# Designing a minibinder against an OmpA family protein

The target was an OmpA family protein from Betaproteobacteria, and the sequence used may represent just one domain of it.

Target sequence: MRRLPCPLAATIMLAWTHSVFAQQAAAPGAAVQPVVVHATAHFEFDRTTVLPVDQQSLLAEVATLKDVTRRTVSAGGYADSVGSAAYNQRLSARRAHAVRAFLLGKGLDPHMVQAQGKGSVDPVADNATADGRAQNRRTELTFSGVRTVTAVR

Starting binder, 69 residues: QFFSKNDPDKEDQRVNFFNQVLKGLLGSPAAAPLLAAAAADDDPDDPDADPTEEGRLHRVLARLFFEEQ

This is the structural model for those sequences.
Amino acid sequence: MRRLPCPLAATIMLAWTHSVFAQQAAAPGAAVQPVVVHATAHFEFDRTTVLPVDQQSLLAEVATLKDVTRRTVSAGGYADSVGSAAYNQRLSARRAHAVRAFLLGKGLDPHMVQAQGKGSVDPVADNATADGRAQNRRTELTFSGVRTVTAVR
Amino acid sequence: QFFSKNDPDKEDQRVNFFNQVLKGLLGSPAAAPLLAAAAADDDPDDPDADPTEEGRLHRVLARLFFEEQ
Repeated sequence: MRRLPCPLAATIMLAWTHSVFAQQAAAPGAAVQPVVVHATAHFEFDRTTVLPVDQQSLLAEVATLKDVTRRTVSAGGYADSVGSAAYNQRLSARRAHAVRAFLLGKGLDPHMVQAQGKGSVDPVADNATADGRAQNRRTELTFSGVRTVTAVR
Repeated sequence: QFFSKNDPDKEDQRVNFFNQVLKGLLGSPAAAPLLAAAAADDDPDDPDADPTEEGRLHRVLARLFFEEQ
């Protein structure tokens, strides 16, 4: 049971900012809405290649961000428990950087994308099973920024 | 025939044993045959493969402990 109350804070911020920005949208000028999106990419054993299914999912997320400004992306790479901690630190860093490289190819600004390996800490599934290890071989992404609604000019 | 390759208890034992074997092989002359096998299997078109001694051992041992090929 590794459920975090992560979306609650974002939901509250979004609801609050909708109310505030709706007031601002009635005035001249641009209104902004905070955006927080989470995504995950997975990897085959001992690989850092972003799988085609995850490429499609990340493309969909990036497409939702076309109108988002002040974009930041945090990419945390992870490994399963197979191998030493030092090896898994390097492998997880390469996974995070592979996702970063993919995103840069989609037009994200290089300085807005942070990539970091996390090694084999924080498993999301049972490392004793092949399916659990496949779930742990991942890069978790958090996309953040603001969306500017069409301004009346 | 090894029973229960998907058995969680057997998989955990394999993970623990894999980690012990890898730790013992790093920097040891006993690793030479495995490193030679890994070098023969190196894929020069895979820019993501870890080329270090541990990376090569990791790949070879993972095939022995977790894959059936």

The site consisted mostly of target loops, at residues 45–49, 81–84 and 128–129, together with the target's helical residues Tyr87, Arg90, Arg94, Ala130 and Arg133. All structures and binding changes were computed, and none was confirmed by measurement. Below, residues belong to the binder unless assigned to the target.

## 1. Asp12→Arg/His58→Phe

Asp12 lay in helix 1 and His58 in helix 3. Their contacts were unknown, because the starting design could not be placed reliably on the target. Grafting Asp12→Arg/His58→Phe onto it greatly improved its predicted grip, and this variant became the running best.

Arg12 rested against target Ala128, while Phe58 nestled among target Phe45, Asp46, Val82, Gly83 and Tyr87. A nonpolar ring probably suited this largely hydrophobic patch better than histidine, although neither substitution was tested alone.

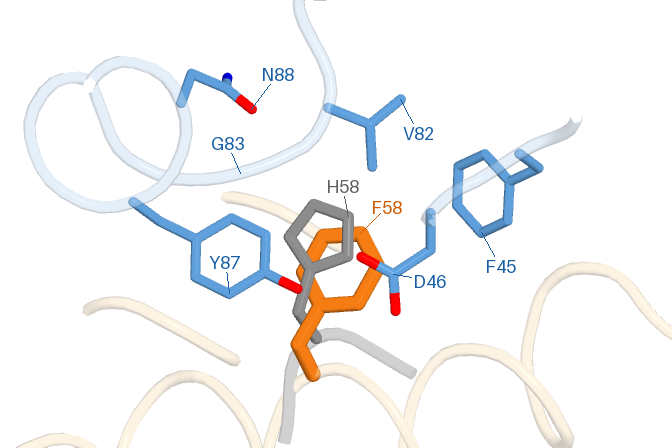
His58→Phe beside target Phe45, Asp46, Val82, Gly83 and Tyr87, with the old side chain gray, the new one orange and target residues blue. In every panel, a dashed line is a polar contact in that particular model; the description keeps to bonds found in a majority of the models.

## 2. Glu67→Pro/Gln69→Leu

Glu67 and Gln69, in the C-terminal loop, made no lasting contact with the target. When the binder took on Glu67→Pro/Gln69→Leu, the predicted result was a large improvement in binding. Both substitutions were carried forward with the earlier pair.

Leu69 lay against target Phe45, plausibly covering more of its hydrophobic ring. Pro67 found no steady partner, but may have helped by stiffening the tail.

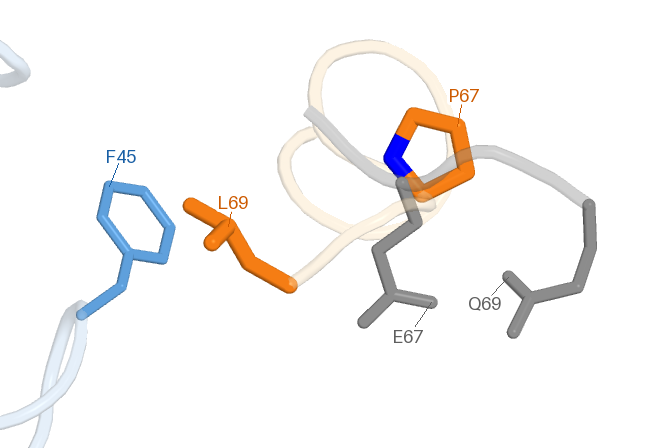
Glu67→Pro/Gln69→Leu with target Phe45, the old binder overlaid on the new pose.

## 3. Asp46→His/Phe58→Val

The binder's loop residue Asp46 formed a salt bridge with target Arg47, and Phe58 occupied the patch around target Phe45, Val82 and Tyr87. The Asp46→His/Phe58→Val variant was predicted to bind far less strongly than the running best and was dropped.

No reliable pose emerged. Valine was probably too small to replace the ring, and histidine lacked the negative charge that had paired with arginine.

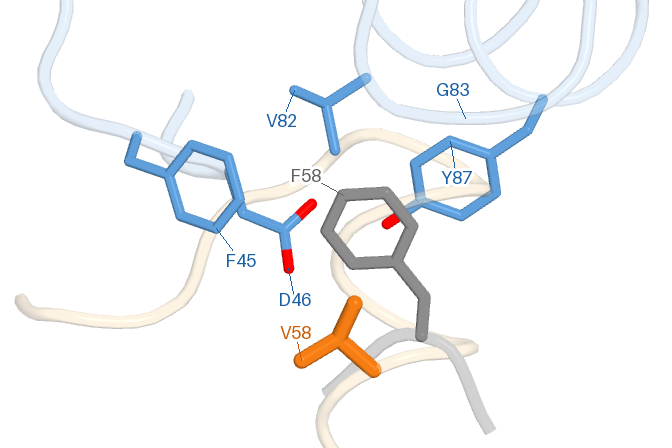
Phe58→Val overlaid on the earlier pose, with target Phe45, Val82 and Tyr87.

## 4. Pro8→Lys/Phe58→Arg

Pro8 in helix 1 touched target Thr129, while Phe58 met the hydrophobic patch. In modelled binding, the Pro8→Lys/Phe58→Arg variant underperformed the running best and was set aside.

Lys8 kept the old contact and added a salt bridge to target Asp126. Arg58 still touched target Phe45 and Tyr87, paired with target Asp46 and hydrogen-bonded to the backbone of target Val82. However, Val15 lost its packing against target Val82, as did Asn19 against target Gly83. The new polar bonds apparently did not repay the lost packing.

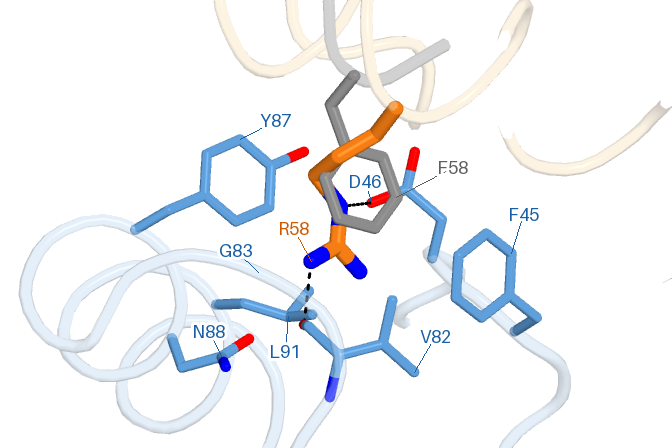
Phe58→Arg with target Phe45, Asp46, Val82 and Tyr87.

## 5. Asn19→Val/Ala62→Gly

Asn19 in helix 1 hydrogen-bonded to the backbone of target Ser81 and Gly83, and Ala62 in helix 3 touched target Phe45. With Asn19→Val/Ala62→Gly, predicted affinity fell sharply, so the running best stayed.

The variant could not be positioned with confidence. Valine cannot make side-chain hydrogen bonds, and glycine both removes a methyl group and tends to destabilize helices; either could have been responsible.

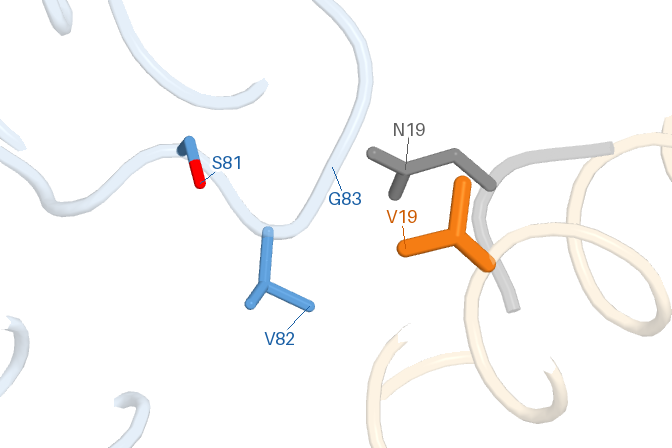
Asn19→Val with target Ser81, Val82 and Gly83.

## 6. Pro8→Phe/Asp46→Thr

Pro8 rested on target Thr129, and binder Asp46 paired with target Arg47. Grafting Pro8→Phe/Asp46→Thr onto the running best loosened its predicted grip, and neither substitution was kept.

Phe8 only grazed target Ala128, and Thr46 scarcely reached target Arg47. The likely cost was a salt bridge and a small packing contact, with little gained from the larger ring.

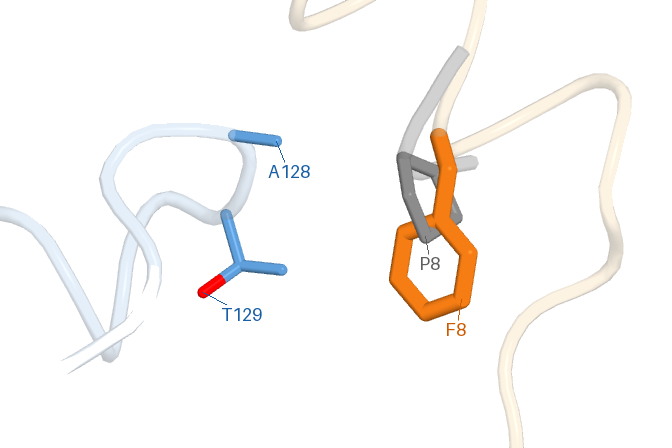
Pro8→Phe with target Ala128 and Thr129.

## 7. Phe18→Met/Glu54→Arg

Phe18 in helix 1 leaned on target Val82. Glu54 in helix 3 hydrogen-bonded to target Ser84, lay against target Tyr87 and formed a salt bridge with target Arg90. Taking on Phe18→Met/Glu54→Arg brought a large predicted loss of binding, and the variant was discarded.

It had no dependable pose. An arginine facing target Arg90 would probably turn attraction into repulsion, though losing the Phe18 ring may also have mattered.

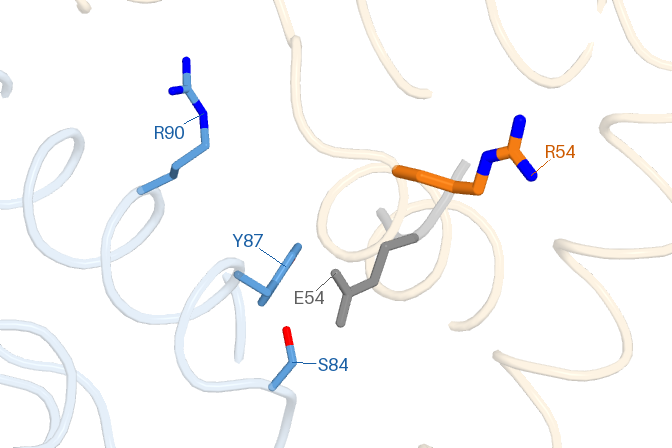
Glu54→Arg with target Ser84, Tyr87 and Arg90.

## 8. Glu11→Arg/Phe66→Trp

Glu11 in helix 1 formed a salt bridge with target Arg133, and Phe66 in the tail touched target Phe45 and Val82. The Glu11→Arg/Phe66→Trp variant was expected to bind less strongly than the running best and was not retained.

Arg11 merely brushed target Ala128 and Thr129, Trp66 kept only target Val82, and Val15 lost contact with target Arg133. Charge reversal and an oversized ring were both plausible causes.

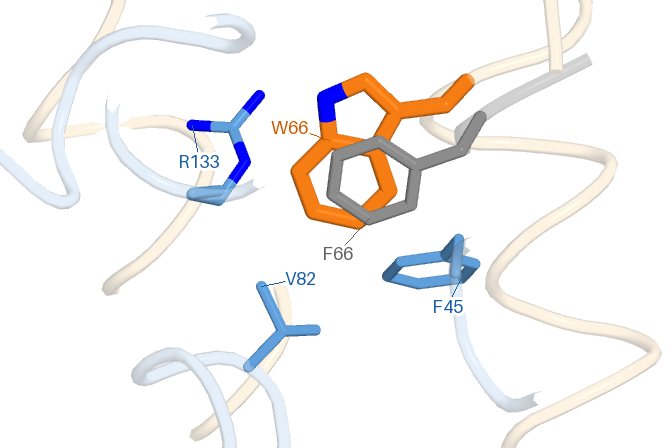
Phe66→Trp with target Phe45, Val82 and Arg133.

## 9. Phe18→Gln/Glu54→Lys

Phe18 covered target Val82, while Glu54 engaged target Ser84, Tyr87 and Arg90. The computed binding of the Phe18→Gln/Glu54→Lys variant fell far short of the running best, which stood.

No trustworthy placement was found. As in variant 7, a positive charge had been introduced near target Arg90 and a ring removed from target Val82, so the two likely penalties could not be separated.

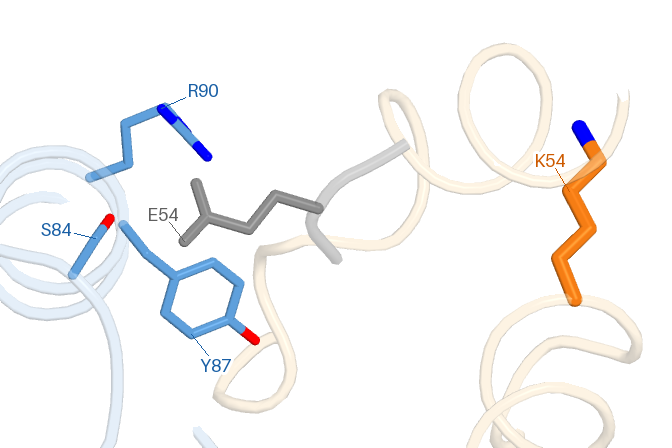
Glu54→Lys overlaid on the earlier pose, with target Ser84, Tyr87 and Arg90.

## 10. Asp46→Leu/Glu54→Leu

Binder Asp46 and Glu54 paired with target Arg47 and Arg90, respectively. When the binder was modified through Asp46→Leu/Glu54→Leu, its predicted affinity dropped steeply, and the pair was rejected.

Leu46 hardly touched target Arg47. Leu54 retained packing against target Tyr87 but neither polar bond, suggesting that hydrophobic bulk could not stand in for the carboxylates.

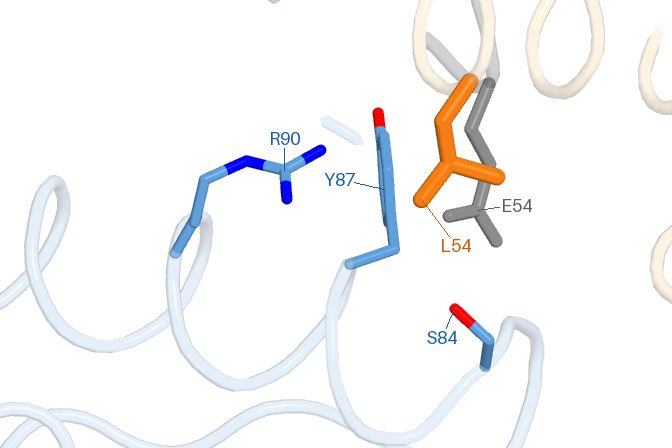
Glu54→Leu with target Ser84, Tyr87 and Arg90.

## 11. Ala49→Lys/Glu54→Ile

Loop residue Ala49 made glancing contact with target Arg94, and Glu54 met target Ser84, Tyr87 and Arg90. Grafting Ala49→Lys/Glu54→Ile onto the running best weakened its modelled grip, so both were left behind.

Lys49 had no stable partner, and Ile54 touched only target Tyr87. The loss again seemed to reflect glutamate's missing polar bonds, though lysine may also have been unwelcome near the target's arginines.

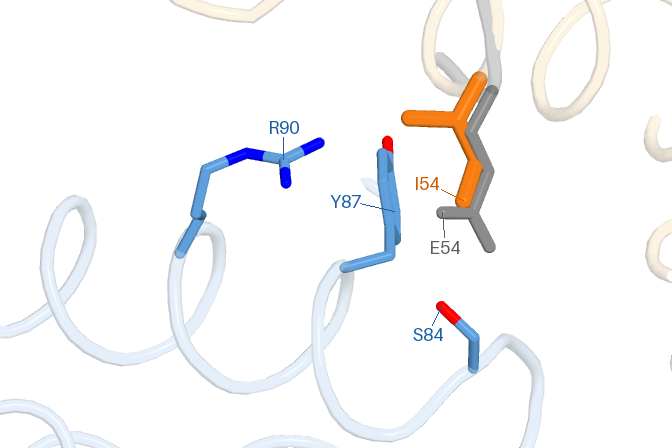
Glu54→Ile with target Ser84, Tyr87 and Arg90.

## 12. Phe18→Tyr/Phe66→Tyr

Both phenylalanines contacted target Val82, and Phe66 also reached target Phe45. The predicted result of Phe18→Tyr/Phe66→Tyr was a large loss of binding, leaving the running best unchanged.

Tyr18 just skimmed target Val82, Tyr66 held no steady contact, and Asn19 lost its packing against target Gly83. The added hydroxyls were probably hard to accommodate against these nonpolar side chains.

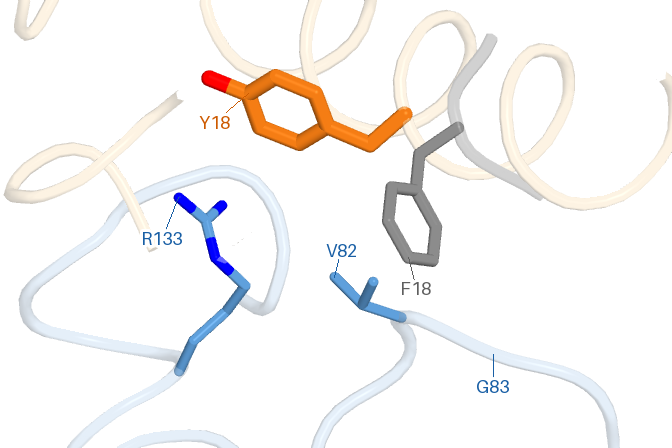
Phe18→Tyr with target Val82, Gly83 and Arg133.

## 13. Asp50→Asn/Phe58→Tyr

Loop residue Asp50 touched target Tyr87 and paired with target Arg90, while Phe58 sat in the hydrophobic patch. The Asp50→Asn/Phe58→Tyr variant was computed to bind much less strongly than the running best and was dropped.

Asn50 only brushed target Tyr87 and Arg94, and Thr52 lost its hydrogen bond to target Arg90. Tyr58 kept the ring's contacts and added a hydrogen bond to the backbone of target Val82. Arg59 gained a salt bridge with target Asp46 but approached the like charge of target Arg47. Disruption around target Arg90 seemed a likely cause, though a penalty from the hydroxyl could not be excluded.

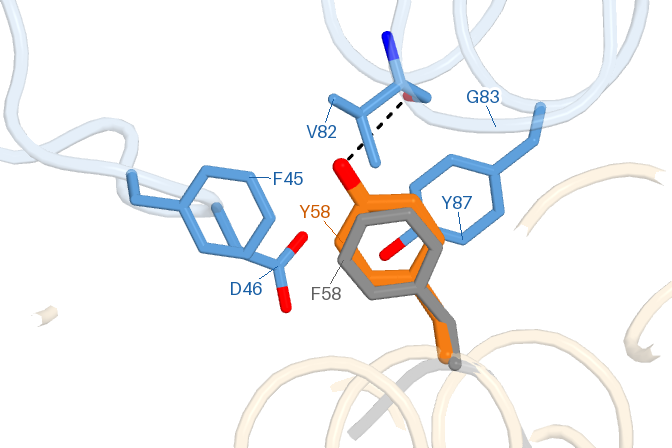
Phe58→Tyr with target Phe45, Asp46, Val82 and Tyr87.

## 14. Arg12→Met/Arg59→Gln

Arg12 rested on target Ala128, and Arg59 in helix 3 lightly touched target Asp46. In predicted binding, the Arg12→Met/Arg59→Gln variant trailed the running best and was not adopted.

Met12 still met target Ala128, while Gln59 had no persistent contact. These small differences did not clearly explain the result.

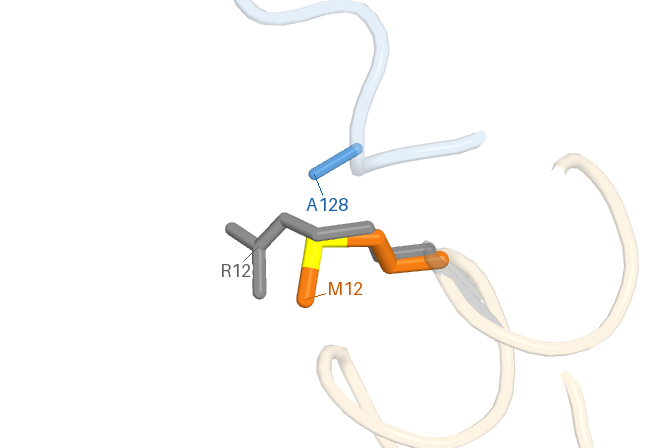
Arg12→Met with target Ala128.

## 15. Val15→Ile/Asp50→Pro

Val15 in helix 1 fitted against target Ser81, Val82 and Arg133, and Asp50 engaged target Tyr87 and Arg90. With Val15→Ile/Asp50→Pro, computed affinity fell greatly, and the running best remained.

The variant's pose was uncertain. Isoleucine may have crowded a snug space, while proline removed a negative charge and may have distorted the loop.

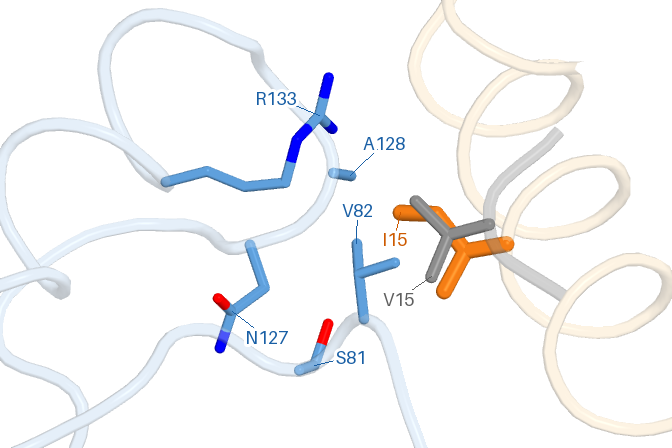
Val15→Ile with target Ser81, Val82 and Arg133.

## 16. Arg14→Asn/Leu69→Val

Arg14 in helix 1 lay near the like charge of target Arg133, and Leu69 touched target Phe45. Grafting Arg14→Asn/Leu69→Val onto the running best loosened its expected grip, and the variant was set aside.

Asn14 made no lasting contact, and Val69 still reached target Phe45. The contacts left the loss unexplained, since an apparent repulsion had gone; perhaps the shorter valine covered the ring less well.

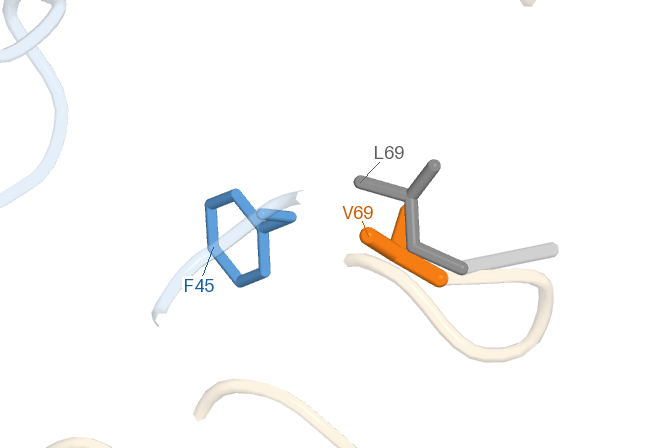
Leu69→Val with target Phe45.

## The overall best design

Variant 2, carrying Asp12→Arg/His58→Phe/Glu67→Pro/Gln69→Leu, was the overall best. It was predicted to bind far better than the start, with a confidently modelled interface.

Final sequence: QFFSKNDPDKERQRVNFFNQVLKGLLGSPAAAPLLAAAAADDDPDDPDADPTEEGRLFRVLARLFFPEL

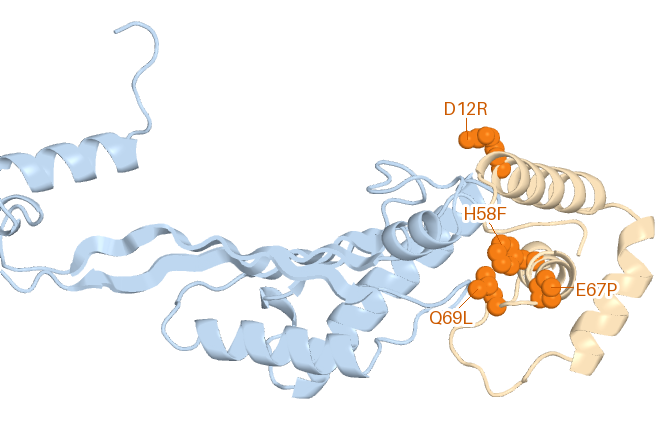
The final complex, with the target pale blue, the binder pale orange and side chains that differ from the start as orange spheres.

## What this target wanted from a binder

Because substitutions always came in pairs, preferences at single positions remained inferences. The predictions favored nonpolar cover for target Phe45, Val82 and Tyr87, centered on Phe58 and supported by phenylalanines at 18 and 66, leucine at 69, and the compact Val15 and Ala62.

Around that patch, they favored acidic side chains facing the target's arginines: Glu11 for target Arg133, binder Asp46 for target Arg47, and Asp50 and Glu54 for target Arg90. Asn19 supplied an amide for bonding to the target's backbone. Asp48 and Thr52 also made polar contacts but were never varied.

The predictions disfavored variants that neutralized or reversed those acidic charges, shortened the nonpolar side chains, or replaced the interface phenylalanines, even with tyrosine or tryptophan. Extra salt bridges and hydrogen bonds brought no net predicted gain when existing contacts were lost along the way.